# Mutating an antibody Fv against a Sphingomonas DUF2635 protein

The starting design is an antibody Fv that sits across several loops and a helix of a DUF2635 domain-containing protein from Sphingomonas. All structures and outcomes described here are model predictions, untested by experiment.

Target: MSDRRFIKPAPGLSVHDPETGRPLVPQGRGVAWNSWWQRRWNDRDVIATTEAEIAAAEKAAEKAAAKAATKPAEGSTEQ

Starting design: VH: EVQLQQSGAELVKPGASVKLSCTASGFSITDLIVHWVKQRPEKGLEWIGRIIIYKGDIKYDPKFQDKATITADTSSNTAYLQLSSLTSEDTAVYYCAGLDFTYTAYWGQGTTLTVSS VL: DIQMTQSPASLSASVGETVTITCRASGNIYGYLAWYQQKQGKSPQLLVYNAFNLADGVPSRFSGSGSGTQYSLKINSLQPEDFGSYYCQHALYIPKTFGGGTKLEIK

Predicted complex (target, then binder):
Amino acid sequence: MSDRRFIKPAPGLSVHDPETGRPLVPQGRGVAWNSWWQRRWNDRDVIATTEAEIAAAEKAAEKAAAKAATKPAEGSTEQ
Amino acid sequence: EVQLQQSGAELVKPGASVKLSCTASGFSITDLIVHWVKQRPEKGLEWIGRIIIYKGDIKYDPKFQDKATITADTSSNTAYLQLSSLTSEDTAVYYCAGLDFTYTAYWGQGTTLTVSS
Amino acid sequence: DIQMTQSPASLSASVGETVTITCRASGNIYGYLAWYQQKQGKSPQLLVYNAFNLADGVPSRFSGSGSGTQYSLKINSLQPEDFGSYYCQHALYIPKTFGGGTKLEIK
């Protein structure tokens, strides 16, 4: 098993996620620990979180999306 | 109690410089990311820049790059915003805001700057 | 630079109504969005961070939602203390731009 850790961006910061090519999601994710993530940790760009906290944040986001869509299906075409 | 206390109102002439202060109490300023925000009544909120004090990392909105200088003095627990070559466009309320590692946000009370001949 | 387009610019509503304020980013901000409330003559206060998370002490009648470029703040069952101005801000890139604001007034 690889060294897997659960991390998120430090509050007020954003960090590149080399695995996805996008910013690390604000709630964080589990990563295979390597030298790139160790440098982010040493620079205080990321902090520890837990699988449970990530799951709770994702559940809250799903609940918020359902609440925002209380009207019939997405109908707005204006941006 | 943690709070950010800003310096008092300033009335200055065009062309001058001013240095606004933002002092943390109940908390070390090195534990915050300190942001500076400008507010004019018709323009809403404008982000000027921020300092991450423990990294010495300072970033500005490019449109304020030549107007504003952000610094901090950890011994006095104070962040500063210096504005140079003042014009009437700099008349505004200036806020400092801090964000800590628990997502608690702190706002100073604002400093009113009036630039008038 | 990411531009934040906030709508509506102003809104009149009665106590007890439900309102929604929207904010559109000119590029993907990946959930890095905050909402602020500012009452007349006061400093702004954080309501929502990371698109959905309520700041400490914020009543549950507030909720944030959205992803990508489209975000919303919903206020259920408006209370007298909810009237004031609201701003979104993205927190991803430099500069961390604000939306133009929404003034929420009592009808």

Residues are numbered sequentially along each chain. Antibody residues carry a VH or VL label; unlabelled ones belong to the target.

VH Ile33, VH Ile52, VH Leu99 and VH Tyr103 cover the loop from Pro11 to Leu13, while VH Tyr54 and VH Lys55 meet Asp43 to Asp45. VL Tyr30, VL Tyr32, VL Asn50 and VL Leu92 engage Ser14 and the stretch from Arg22 to Pro26. VL Phe52 and VL Ser65 reach the helix at Ala61 and Ala64.

Each mutant is made from, and compared with, the best design so far, called the incumbent.

## VH p.Tyr103Asp

VH Tyr103, in CDR-H3, rests against Pro11. The aspartate mutant scores below the starting design. It cannot be placed confidently on the target, perhaps because a small charged group is a poor partner for proline's nonpolar ring.

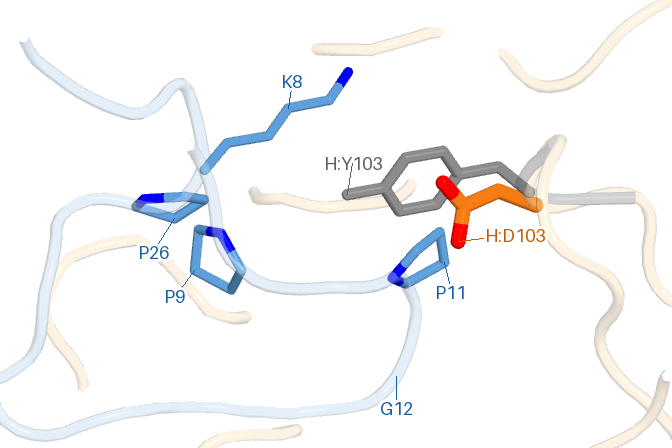
VH p.Tyr103Asp is overlaid on the earlier pose near Pro9, Pro11 and Gly12, with the old side chain gray, the new one orange and target residues blue. Dashes in these pictures mark polar contacts in a single prediction; some don't hold up in repeat predictions, and the text doesn't count them.

## VH p.Asp100Val / VL p.Tyr32Val

VH Asp100 only grazes Pro11, whereas VL Tyr32, in CDR-L1, packs against Ser14 and Pro26 and hydrogen-bonds to the Leu24 backbone. The pair is predicted to be deleterious. No reliable pose emerges. Valine lacks tyrosine's reach and hydroxyl, a plausible cause, although the VH mutation may contribute.

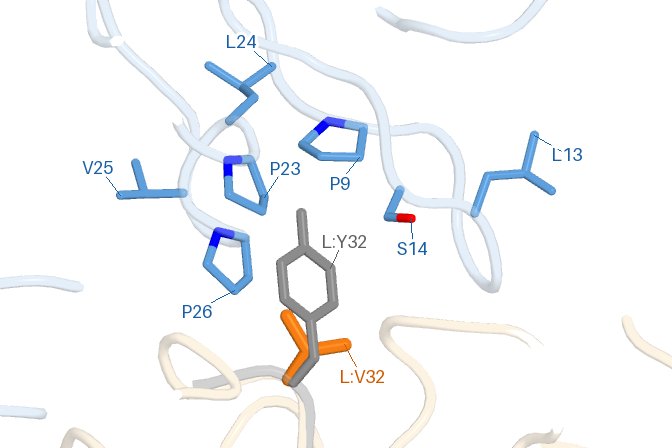
VL p.Tyr32Val is overlaid on the earlier pose beside Ser14, Leu24 and Pro26.

## VH p.Ile52Leu / VH p.Tyr103Phe / VL p.Tyr32Trp

VH Ile52 contacts Leu13, VH Tyr103 contacts Pro11, and VL Tyr32 spans Ser14, Leu24 and Pro26. This mutant ranks far lower than the incumbent, and its placement is uncertain. Preserving aliphatic or aromatic character is apparently not enough, but no single mutation can be blamed.

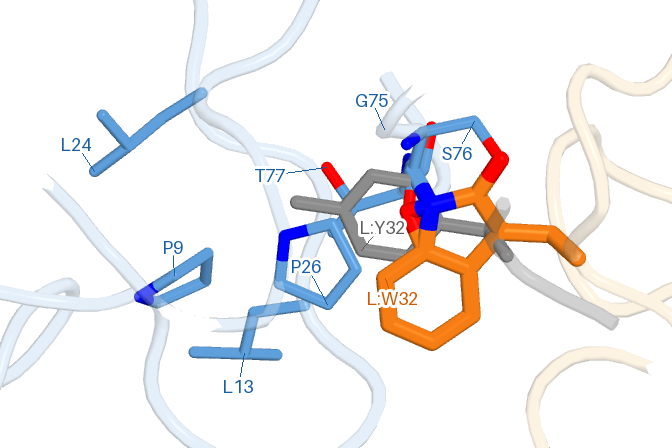
VL p.Tyr32Trp is shown with Leu13, Leu24 and Pro26.

## VH p.Asp31Glu

VH Asp31, in CDR-H1, has no persistent contact with the target. Lengthening it by one methylene is predicted to be beneficial, and the mutant becomes the incumbent. The pose shifts, but the glutamate also lacks a steady partner here, so the contacts do not explain the gain.

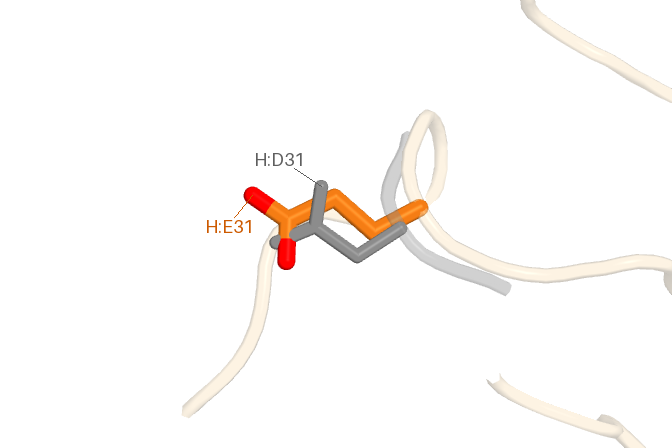
VH p.Asp31Glu is shown with no target residue close enough to draw.

## VH p.Tyr103Trp / VL p.Gly31Leu

VH Tyr103 lies on Pro11, and VL Gly31 scarcely reaches Pro26. The double mutant scores above the incumbent and replaces it. The tryptophan keeps the Pro11 contact, and the leucine now packs against Pro26. Both offer nonpolar surface to a proline, which probably helps, though their contributions cannot be separated.

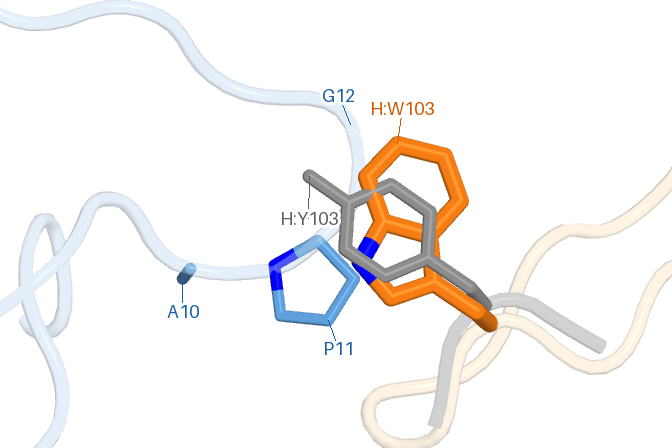
VH p.Tyr103Trp is shown beside Ala10, Pro11 and Gly12.

## VL p.Leu31Gln

VL Leu31 packs against Pro26. Glutamine in its place is inferior by the score. It only brushes the proline, suggesting that leucine's branched hydrocarbon suits this spot better than a polar amide of similar size.

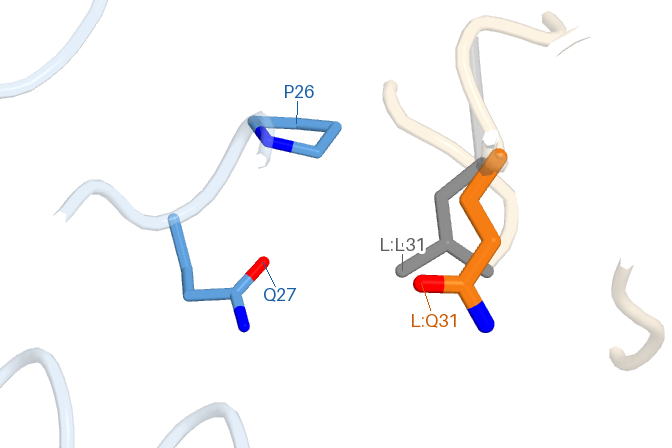
VL p.Leu31Gln is shown near Pro26 and Gln27.

## VH p.Glu31Val / VL p.Leu92Asn

In the current incumbent, VH Glu31 forms a salt bridge with Arg44. VL Leu92, in CDR-L3, packs on Pro23 and hydrogen-bonds through its backbone to Ser14. The mutant ranks lower.

Valine loses the salt bridge. Asparagine keeps the Ser14 bond and adds a backbone-to-backbone bond with Glu78, but gives up Pro23. The two losses seem to outweigh that addition and new packing of VH Ile52 on Leu13 and VH Trp103 on Gly12.

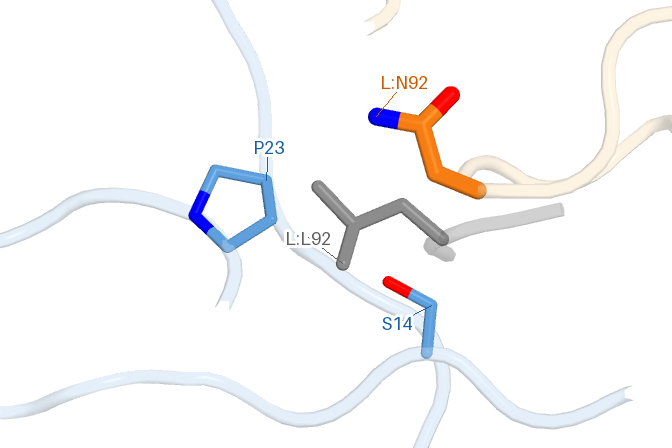
VL p.Leu92Asn is shown with Ser14 and Pro23.

## VH p.Tyr54Trp / VH p.Trp103Asn

VH Tyr54, in CDR-H2, lies against Arg44, and VH Trp103 against Pro11. Together the mutations are predicted to be deleterious. Both new residues keep those partners, but the pose moves and the VH Glu31 salt bridge disappears. Asparagine's smaller, more polar surface at Pro11 is one possible cause.

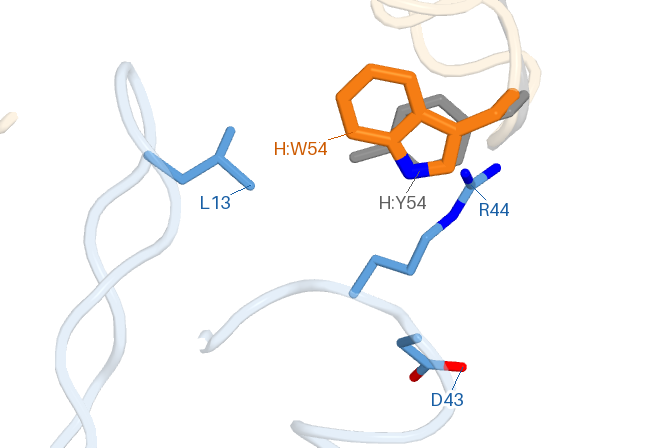
VH p.Tyr54Trp is shown with Leu13, Asp43 and Arg44.

## VL p.Tyr32Arg

VL Tyr32 supplies packing at Ser14 and Pro26 and a hydrogen bond to Leu24. With arginine, the design scores far below the incumbent and has no dependable pose. Arginine can donate hydrogen bonds, but its flexible, charged side chain probably cannot reproduce the ring's fit.

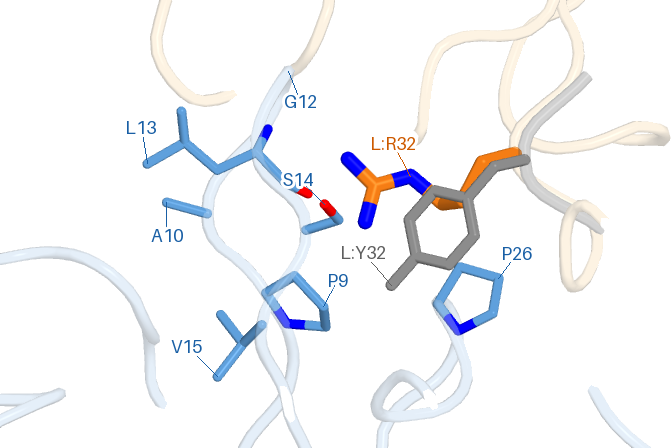
VL p.Tyr32Arg is overlaid on the earlier pose near Leu13, Ser14 and Pro26.

## VH p.Glu31Lys / VH p.Ile52Val / VH p.Tyr54Leu

VH Glu31 pairs with Arg44, VH Ile52 now only skims Leu13, and VH Tyr54 packs against Arg44. By the score, this triple mutant is inferior. Valine still skims Leu13 and leucine still meets Arg44, but lysine finds no steady partner. Reversing the charge near an arginine may be costly, as may removing the aromatic ring.

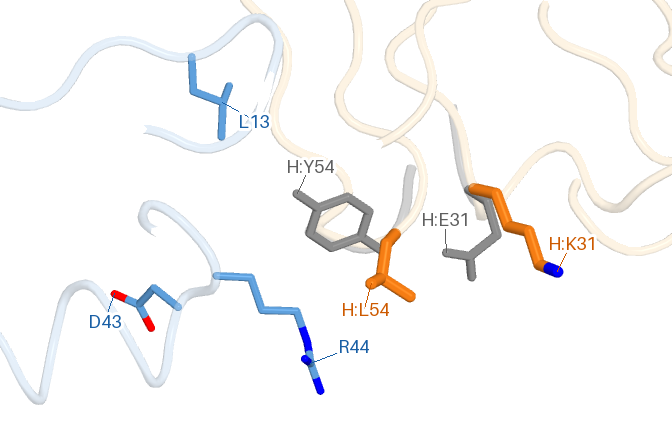
VH p.Glu31Lys and VH p.Tyr54Leu are shown with Leu13, Asp43 and Arg44.

## VH p.Tyr54Trp / VH p.Lys55Arg / VH p.Phe101Ile

VH Tyr54 contacts Arg44, and VH Phe101 grazes Pro11. VH Lys55 hydrogen-bonds to the Asp43 backbone and forms a salt bridge with Asp45. The combination is predicted to be neutral, so the incumbent stays.

Tryptophan and arginine preserve their predecessors' contacts. The new isoleucine packs on Ile47 and VH Ile52 on Leu13, while the VH Glu31 salt bridge is lost. These changes may roughly cancel.

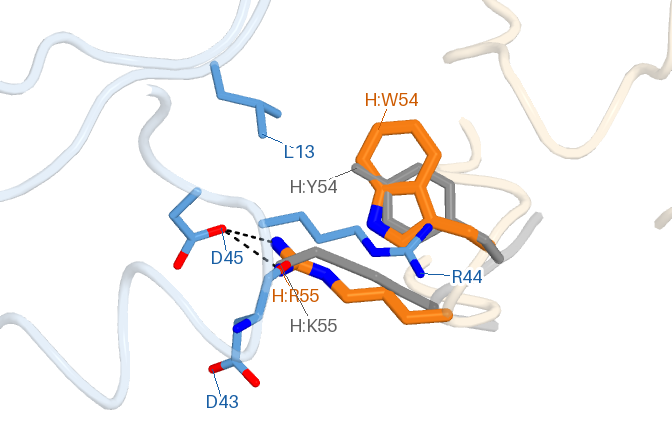
VH p.Tyr54Trp and VH p.Lys55Arg are shown beside Asp43, Arg44 and Asp45.

## VL p.Tyr32Asp

VL Tyr32 again starts in contact with Ser14, Leu24 and Pro26. The aspartate mutant ranks far lower, with no confident placement. Since both charges fare badly here, the likely problem is losing tyrosine's shape and hydroxyl, whichever charge replaces them.

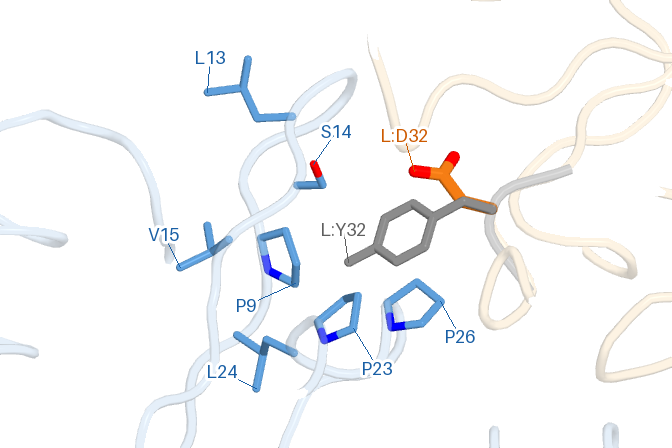
VL p.Tyr32Asp is overlaid on the earlier pose near Ser14, Leu24 and Pro26.

## VH p.Phe101Ser / VH p.Ala105Leu

In CDR-H3, VH Phe101 makes marginal contact with Pro11, and VH Ala105 has no steady partner. The mutant is superior by the score and becomes the incumbent. Neither new residue adds a contact, but VH Trp103 gains Gly12 while VL Ser65 leaves Ala64. An indirect effect on loop shape is possible, though the contacts give no clear explanation.

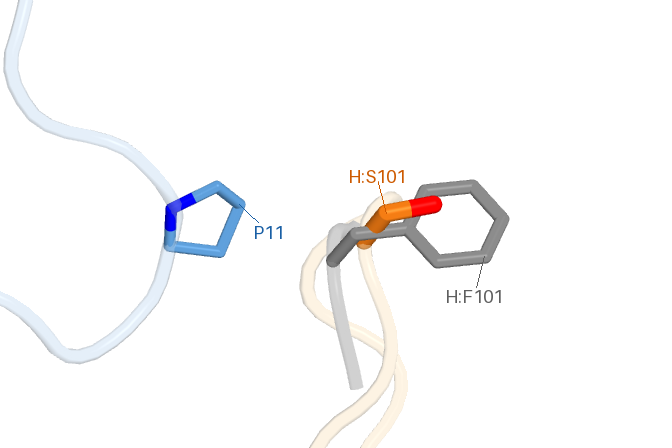
VH p.Phe101Ser is shown near Pro11.

## VH p.Leu99Val / VL p.Tyr32Arg

VH Leu99 packs against Pro11, and VL Tyr32 holds its contacts with Ser14, Leu24 and Pro26. The pair scores far below the incumbent, and the pose is unresolved. The arginine alone caused a large drop earlier, so this says little about the valine.

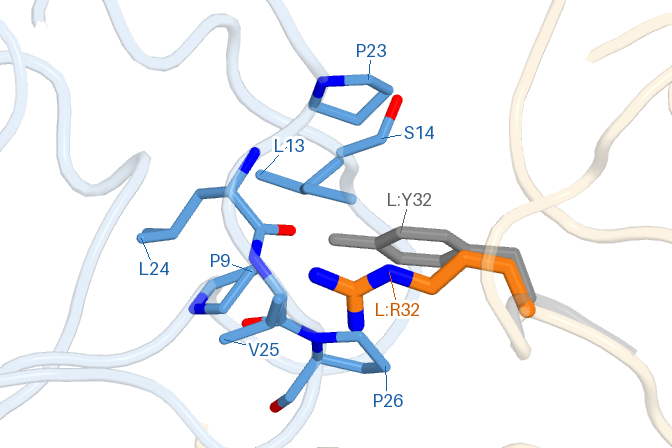
VL p.Tyr32Arg is overlaid on the earlier pose among Ser14, Pro23, Leu24 and Pro26.

## VH p.Lys55Arg

VH Lys55 engages the Asp43 backbone and the Asp45 carboxylate. Arginine ranks about level with it and is not carried forward. Both interactions survive, although the pose shifts and VH Ile33 loses Gly12. Either long, positive side chain appears adequate.

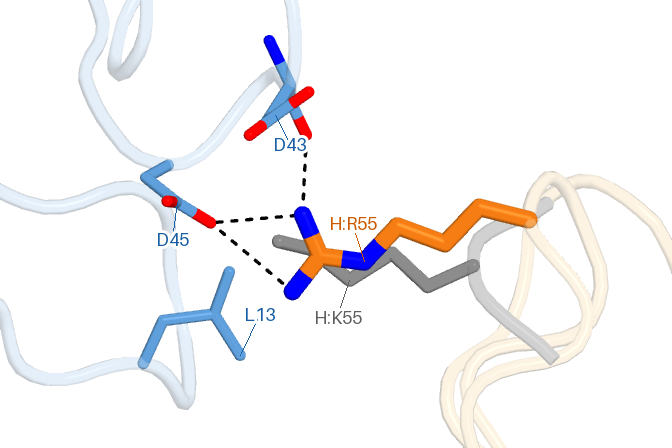
VH p.Lys55Arg is shown with Leu13, Asp43 and Asp45.

## VL p.Phe52Ile / VL p.Tyr93Lys / VL p.Ile94Pro

VL Phe52, in CDR-L2, now rests on Ala61 and Ala64, while VL Tyr93 and VL Ile94, in CDR-L3, lack steady contacts. This mutant ranks higher and takes over as incumbent.

In a shifted pose, the isoleucine covers Ala60 as well as Ala61 and Ala64. The lysine and proline have no lasting target contact, but VL Lys96 gains a hydrogen bond to the Gly12 backbone. A better fit against the alanine-rich helix, a reshaped CDR-L3, or both could be responsible.

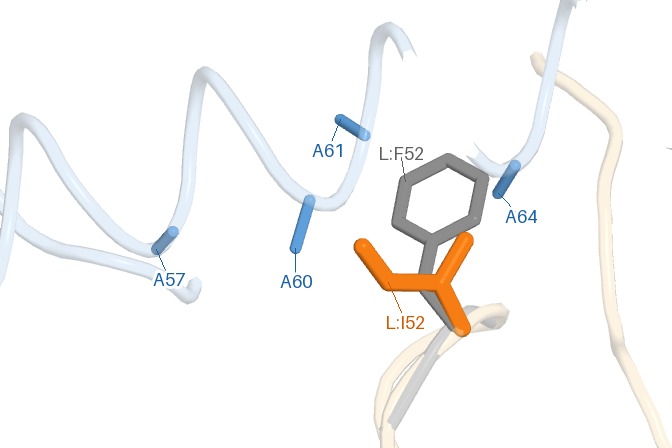
VL p.Phe52Ile is shown beside Ala57, Ala60, Ala61 and Ala64, with the old binder overlaid on the new pose.

## The final design

That last mutant is the best overall. It scores far above the start, and its interface is predicted with confidence. It carries VH p.Asp31Glu / p.Phe101Ser / p.Tyr103Trp / p.Ala105Leu and VL p.Gly31Leu / p.Phe52Ile / p.Tyr93Lys / p.Ile94Pro. Its framework also reaches Lys67, through packing by VL Ser63 and a hydrogen bond from VL Lys74 to the target backbone.

Final sequence: VH: EVQLQQSGAELVKPGASVKLSCTASGFSITELIVHWVKQRPEKGLEWIGRIIIYKGDIKYDPKFQDKATITADTSSNTAYLQLSSLTSEDTAVYYCAGLDSTWTLYWGQGTTLTVSS VL: DIQMTQSPASLSASVGETVTITCRASGNIYLYLAWYQQKQGKSPQLLVYNAINLADGVPSRFSGSGSGTQYSLKINSLQPEDFGSYYCQHALKPPKTFGGGTKLEIK

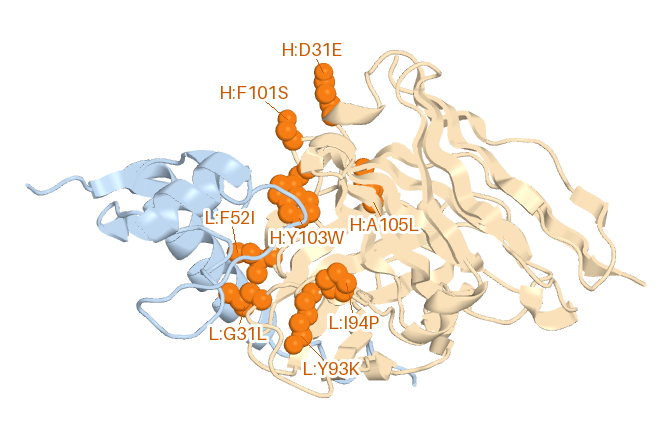
The final complex has the target in pale blue, the binder in pale orange and the side chains that differ from the start as orange spheres.

## What the target wants from a binder

The predictions favor nonpolar cover for the target's prolines: VH Leu99 and a large aromatic at VH 103 on Pro11, VL Tyr30 and VL Leu92 on Pro23, and leucine at VL 31 on Pro26. Most clearly, they favor tyrosine at VL 32, where it combines packing with a hydrogen bond to the target backbone. Every mutant that replaces it lacks a confident pose.

The favored design also places VH Ile33 on Gly12 and Leu13, VH Tyr54 on Arg44 and VL Ile52 on the helix's alanines. At VH 55, either lysine or arginine suits Asp43 and Asp45. Glutamate is preferred to aspartate at VH 31, although its salt bridge comes and goes and is not among the final contacts.

The predictions argue against replacing VL Tyr32, especially with a charged residue, and against aspartate at VH 103 or glutamine at VL 31 in place of nonpolar packing on a proline.